Engineer: The target is a phage protein, with this sequence: MDNVLVSLSEWIKSIIKDTITRLVEIEKDSDHYPELMDVNTTCDFLGIKYATFSDNYRYLKGFPKELPGKKWSKRAIKEWLSNQI

The starting minibinder is: SREEWIERIARRLALFRPREELLEDLARQLGEPPEEAERFYDILGLPRTATVEEILAEVLRRLSDEQFADVVREYAERVREALQ

Predicted complex (target, then binder):
Amino acid sequence: MDNVLVSLSEWIKSIIKDTITRLVEIEKDSDHYPELMDVNTTCDFLGIKYATFSDNYRYLKGFPKELPGKKWSKRAIKEWLSNQI
Amino acid sequence: SREEWIERIARRLALFRPREELLEDLARQLGEPPEEAERFYDILGLPRTATVEEILAEVLRRLSDEQFADVVREYAERVREALQ
Repeated sequence: MDNVLVSLSEWIKSIIKDTITRLVEIEKDSDHYPELMDVNTTCDFLGIKYATFSDNYRYLKGFPKELPGKKWSKRAIKEWLSNQI
Repeated sequence: SREEWIERIARRLALFRPREELLEDLARQLGEPPEEAERFYDILGLPRTATVEEILAEVLRRLSDEQFADVVREYAERVREALQ
């Protein structure tokens, strides 16, 4: 056994596994979320913390724009996610 | 091309991790204290403004050809399985 060190390539592969699994789960659970989502609901939908949303999504070029009332469209986010695969 | 694969993979991997968590995880992976995570910008030759995607792309660029091929195979396999 060797649990002491994991190579960078194995680290990357573990992140790949986690990422693909999360994308599949988002699609599976999609019907449980409203079409217009506030920031907390959007983070819950994506399975992420606000820090991740702020760092990686909210201001990213191409990510769906914030709608009036500080809402995001579930449909737009799903479309955007499918383009990431 | 290798660069196209790096960009594709890095973009996907950037989806779910904030920058600080990624750098702390990288520090743990390399046996470094998490408070030393800021040094990885210097080690990777990146500005402090680098995005998560840019950090991951640079890590991917530094893998050996064999390691990179393994990563691409894993990525393609996981995507194929997800589409079934």

All structures and binding outcomes here are computational predictions, and none has been measured.

The first variant is Y75V, in binder helix 5, where the tyrosine rests against target I16. Is it predicted to improve binding, or is it a liability?

Analyst: It's a predicted liability. Valine still touches target I16, but binder R78 loses that contact, and binder D25 loses its hydrogen bond to target W11. The larger ring may support the surrounding packing, and Y75 stays.

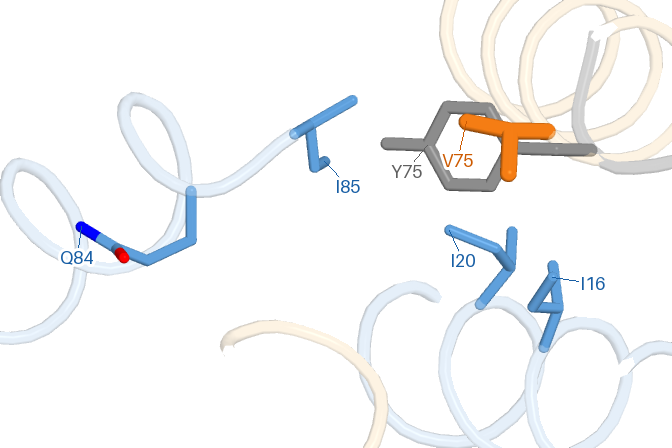
Y75V beside target I16, I20, Q84 and I85, with the old side chain gray, the new one orange and target residues blue. The close-ups each come from a single predicted structure, whose polar contacts are dashed; the discussion ignores those that don't recur across predictions.

Engineer: Binder Q29, in helix 2, lies against target W11. Will the target be bound less tightly after Q29M?

Analyst: No, about equally tightly, by prediction. Methionine reaches target S7 and L8 as well as W11, but the wider contact brings no clear benefit, so it isn't kept.

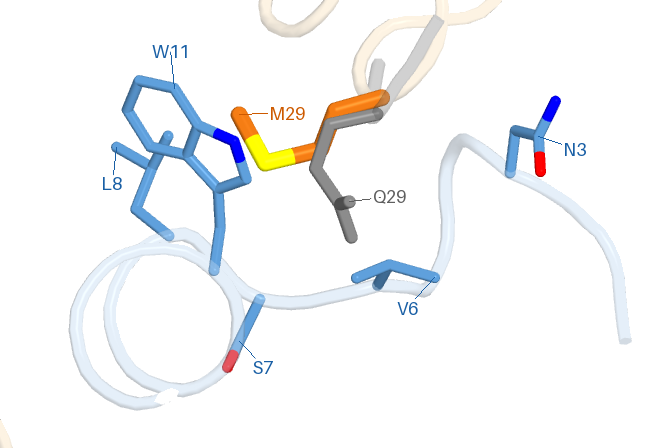
Q29M with target S7, L8 and W11.

Engineer: Binder P18, in the loop after helix 1, touches target T52. What consequence does P18S have for binding?

Analyst: Predicted binding becomes stronger, making this the baseline. Serine contacts target A51, T52 and D55, and its backbone hydrogen-bonds to T52. Binder E21 also gains a bond to target T52. Proline restricts the backbone and lacks an amide hydrogen, so replacing it plausibly lets the loop settle against this target helix.

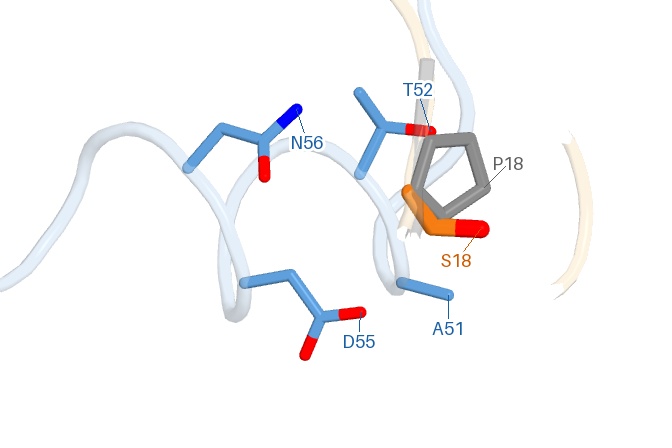
P18S with target A51, T52, D55 and N56.

Engineer: Binder loop residue R17 touches target I15, forms a salt bridge with D18 and bonds to N56 through the backbone. In binder helix 5, E74 meets target K13 and I16, while A82 grazes target I20 and V24. What does R17I+E74V+A82V do to affinity?

Analyst: It lowers predicted affinity sharply, and no reliable bound arrangement emerges, so I can't describe new contacts. Losing the salt bridge could matter, as could putting β-branched valines in a helix, but the mutations can't be separated.

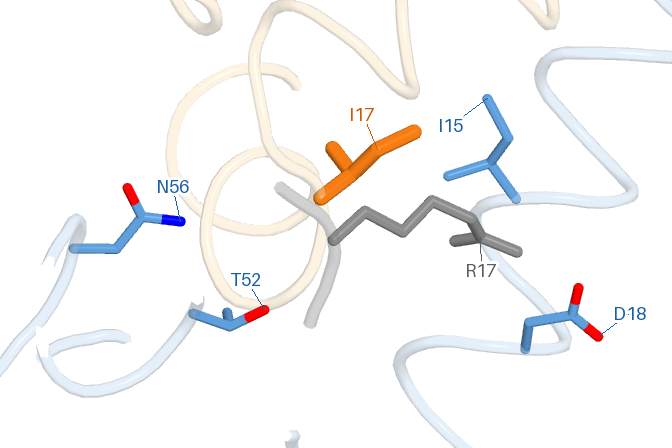
R17I with target I15, D18, T52 and N56.

Engineer: Binder L15, in helix 1, nestles among target L23, Y57 and W80. Binder loop residue L63 touches target L8 and S9, and binder A82 skims target I20 and V24. Could L15Q+L63S+A82W weaken the interaction?

Analyst: Yes, it's expected to weaken it. Glutamine keeps the backbone bond to target Y57 but leaves the hydrophobic cluster for Q84, and serine makes no lasting contact. Tryptophan reaches target L23, V24 and I85, which perhaps fails to make up for replacing the leucines with polar residues.

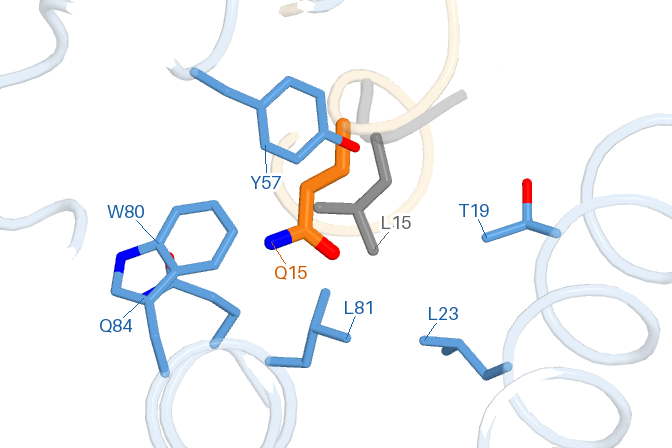
L15Q with target L23, Y57, W80 and Q84.

Engineer: Binder R78, in helix 5, lies along target I16, K17 and I20, close to the lysine's positive charge. Does R78A improve binding, or is it a liability?

Analyst: Neither; it's predicted to be neutral, and the baseline stands. Alanine touches only target I20, while binder E74 gains a salt bridge to target K17. Relief from repulsion may offset the lost packing.

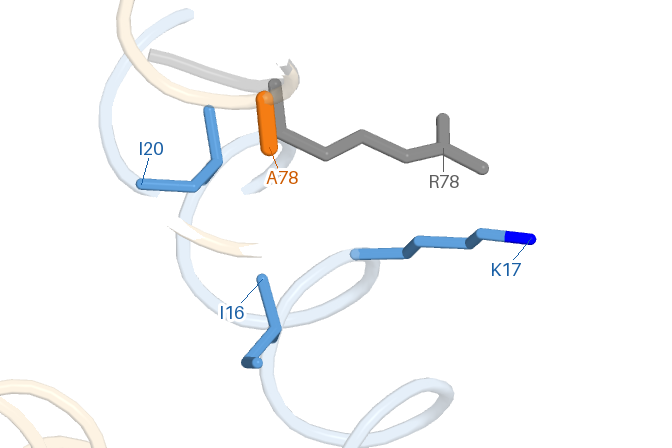
R78A with target I16, K17 and I20.

Engineer: A14S+V59I+R78A includes that mutation again. Binder A14, in helix 1, has a backbone bond to target N56, and binder V59, in helix 4, meets target L8, W11 and I12. Will the target be bound less tightly?

Analyst: No, more tightly in the prediction, and all three join the baseline. Serine and isoleucine keep their predecessors' partners, and binder D25 gains packing against target W11. Since R78A alone is neutral, A14S or V59I probably contributes, perhaps through isoleucine filling space better, but the contacts don't settle it.

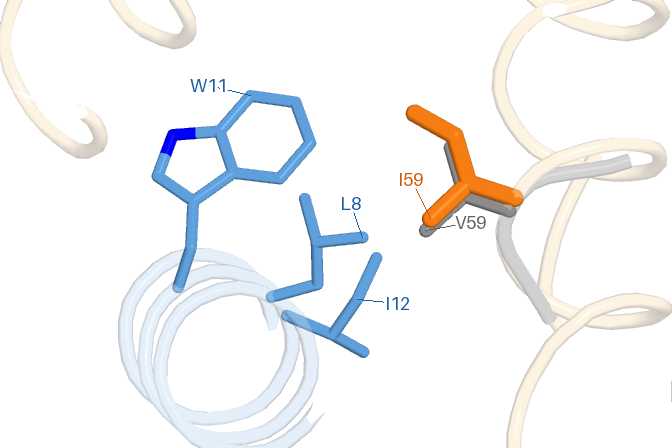
V59I with target L8, W11 and I12.

Engineer: Binder R12, in helix 1, touches target T19, Q84 and I85, hydrogen-bonding to the backbone of the latter two. Binder E21, in helix 2, has a salt bridge to target K49 and a hydrogen bond to T52. Binder V52, in helix 4, brushes target N56. What does R12Q+E21Q+V52Y do to affinity?

Analyst: Computed affinity falls steeply. Binder Q12 bonds to target T19 and Q84, and the tyrosine bonds to target N56, but binder Q21 loses the salt bridge, and binder S18 loses its bond to target T52. The missing charge at position 21 is one suspect, though this variant doesn't isolate it.

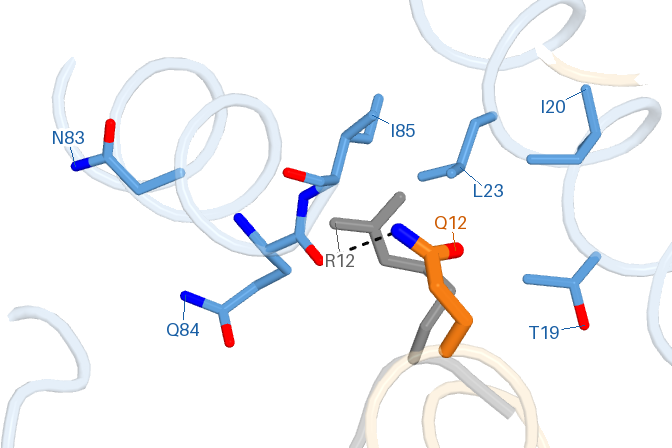
R12Q with target T19, Q84 and I85.

Engineer: R12N+Q67W+D70S replaces the same arginine and two residues of binder helix 5. Q67 touches target L5 and S9, bonding to the L5 backbone, and binder D70 pairs with target K13. Could this weaken the interaction?

Analyst: Yes, the modelled interaction weakens. Asparagine retains only the bond to target Q84. Tryptophan covers target L5, V6 and S9 without the hydrogen bond, and serine hydrogen-bonds to target K13 in place of the salt bridge. Any of these losses could be responsible.

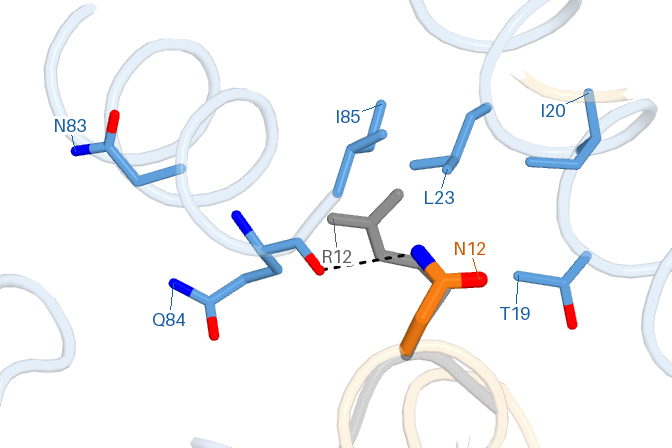
R12N with target T19, Q84 and I85.

Engineer: Binder I43, in helix 3, has no persistent contact with the target. Does I43M help binding, or is it a liability?

Analyst: It's predicted to be a liability. Methionine makes no stable contact either, so the interface doesn't explain it. An effect on the binder's own fold is possible.

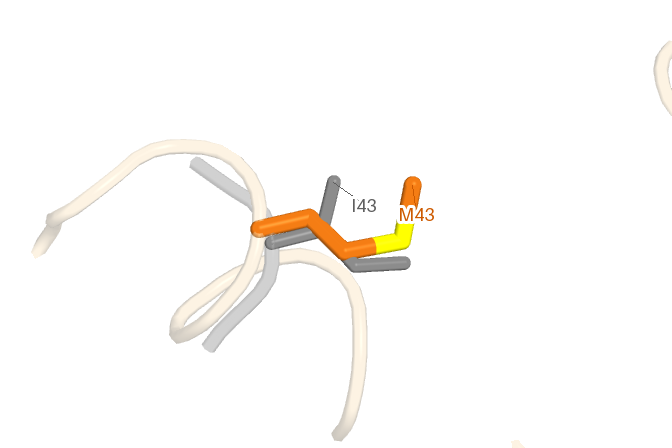
I43M, with no target residue near enough to draw.

Engineer: E21L alone replaces the binder glutamate that engages target K49 and T52. Will the target be bound less tightly?

Analyst: Yes, far less tightly, as computed. Leucine finds no steady partner, and binder S18 loses contact with target A51. Both variants that remove this negative charge fare very poorly, suggesting that target K49 needs an acidic partner.

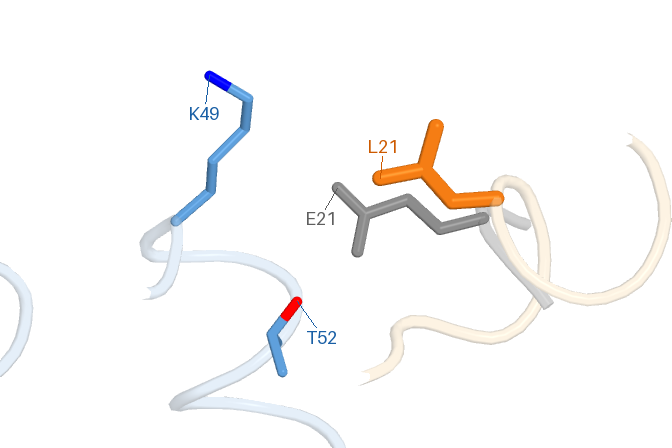
E21L with target K49 and T52.

Engineer: Binder R12 holds the target's C-terminal backbone, and binder Q29 now hydrogen-bonds to target S7 besides touching W11. Binder R62, in helix 4, just reaches target L5. What consequence does R12F+Q29Y+R62M have for binding?

Analyst: Essentially none is predicted, so the baseline stays. Phenylalanine lies against target I16, T19, I20 and I85, tyrosine against target S7, E10 and W11, and methionine against target L5 and L8. New nonpolar contact may compensate for the lost hydrogen bonds.

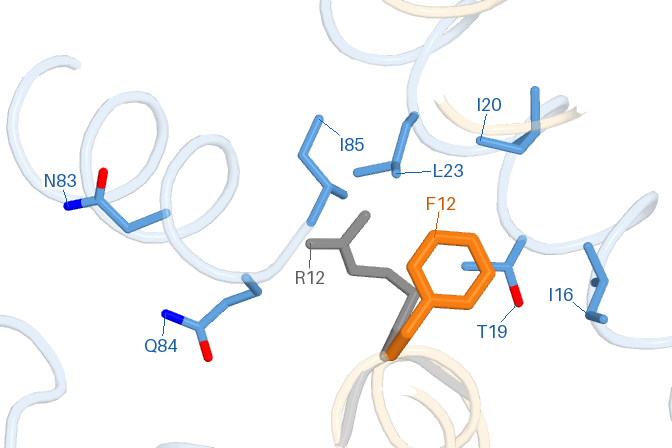
R12F with target I16, T19, I20 and I85.

Engineer: Binder D25, in helix 2, both touches and hydrogen-bonds to target W11. What does D25Q do to affinity?

Analyst: Nothing meaningful; predicted affinity holds steady, and it isn't adopted. Glutamine stays against target W11 without the hydrogen bond, while binder R11 gains one to target Q84. The bond to the tryptophan seems dispensable, or at least replaceable.

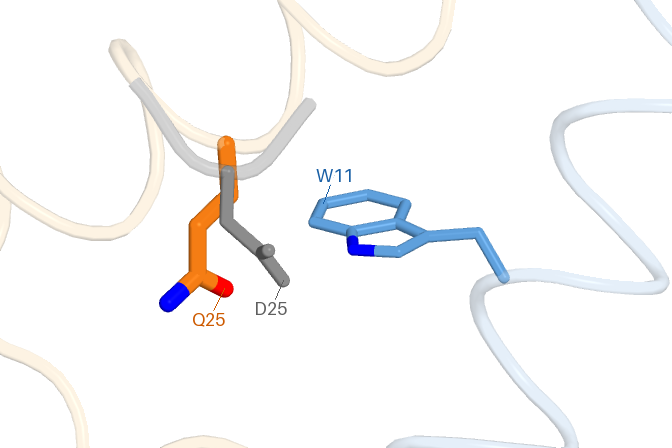
D25Q with target W11.

Engineer: On this baseline, where binder Q29 bonds to target S7 and touches W11, could Q29M weaken the interaction?

Analyst: Unlikely; it's expected to stay similar, and again isn't kept. Methionine trades the hydrogen bonds for contact with target S7, L8 and W11, while binder L30 loses target L8. Position 29 appears to accept either chemistry.

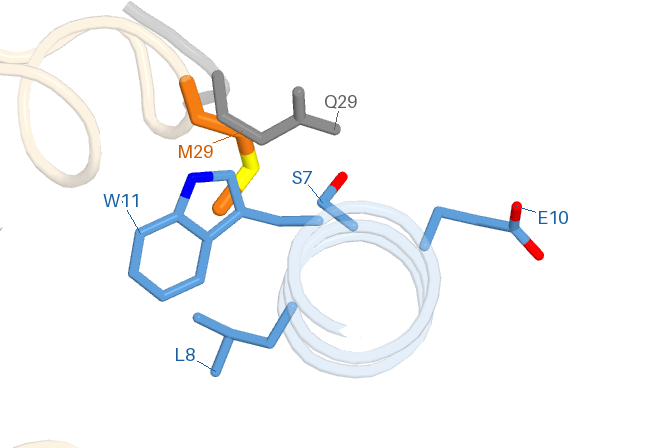
Q29M with target S7, L8, E10 and W11.

Engineer: D25W puts an aromatic ring where the binder's aspartate bonds to target W11. Does it improve binding, or is it a liability?

Analyst: It's a liability in the prediction. Tryptophan touches target W11 and I15 without that bond, and binder Q29 loses bonds to target S7. Similar losses are tolerated in D25Q and Q29M, so the ring's bulk may be the problem, perhaps shifting helix 2.

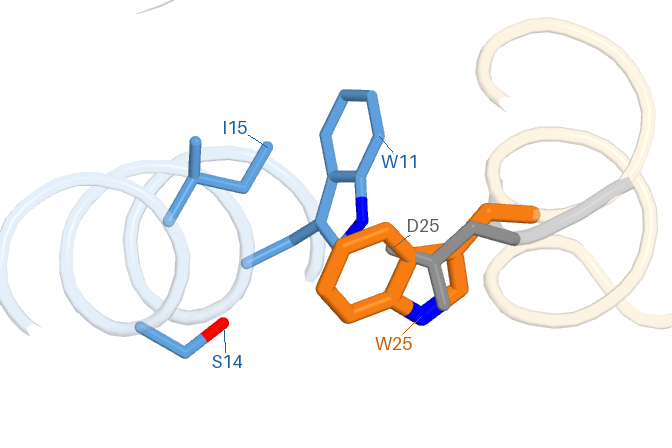
D25W with target W11, S14 and I15.

Engineer: Binder D25 engages target W11, binder Q29 meets target S7 and W11, and binder D70 pairs with target K13. Will the target be bound less tightly after D25E+Q29E+D70E?

Analyst: No, it's predicted to be bound more tightly, and all three are kept. Binder E25 preserves the bond and packing with target W11, binder E29 keeps target W11 and a backbone bond to S7, and binder E70 retains the salt bridge. With the same partners, the contacts don't readily explain the gain. Longer reach at positions 25 and 70 might help, but no single mutation can be credited.

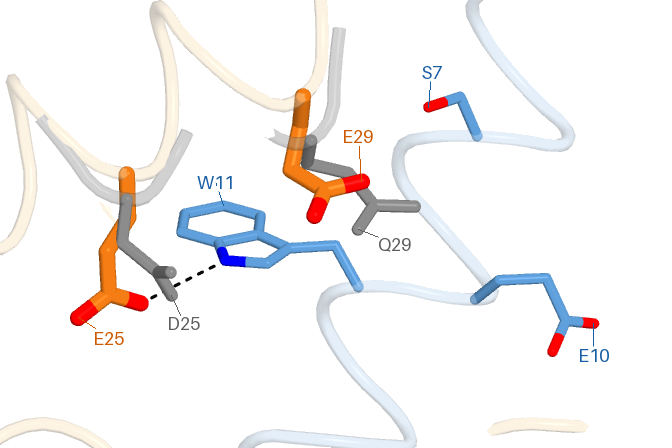
Q29E and D25E with target S7, E10 and W11.

Engineer: Which design is best overall?

Analyst: That last variant, carrying A14S+P18S+D25E+Q29E+V59I+D70E+R78A, is predicted to bind far better than the start, with a confidently modelled interface. Its sequence is: SREEWIERIARRLSLFRSREELLEELARELGEPPEEAERFYDILGLPRTATVEEILAEILRRLSDEQFAEVVREYAEAVREALQ

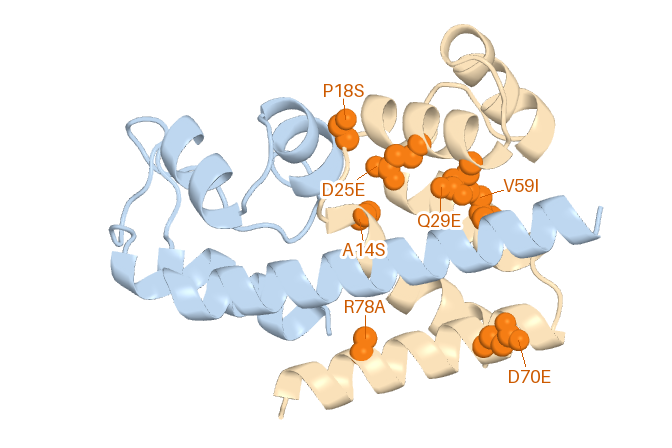
The whole final complex, with the target pale blue, the binder pale orange and side chains that differ from the start as orange spheres.

Engineer: What does this target want from a binder?

Analyst: The predictions favor a hydrophobic core with well-placed charges around it. Binder L13, L15 and F16 cover target I12, I15, I16, L23, Y57 and W80, with binder Y75 also against target I16. Binder L22, L26 and I59 gather around target W11, though several of these core roles rest on modelled contacts alone.

The best-supported preferences are an acid at binder position 21, facing target K49, and serine over proline at 18, beside target T52. Glutamates at binder positions 25, 29 and 70 are favored as a group, and binder R17 looks worth keeping opposite target D18. Binder positions 29 and 78 tolerate quite different side chains.

The predictions argue against removing the charge at 21, shrinking 75 to valine, placing tryptophan at 25 and, less certainly, making the leucines at 15 and 63 polar. Even residues away from the interface, such as binder I43, need care.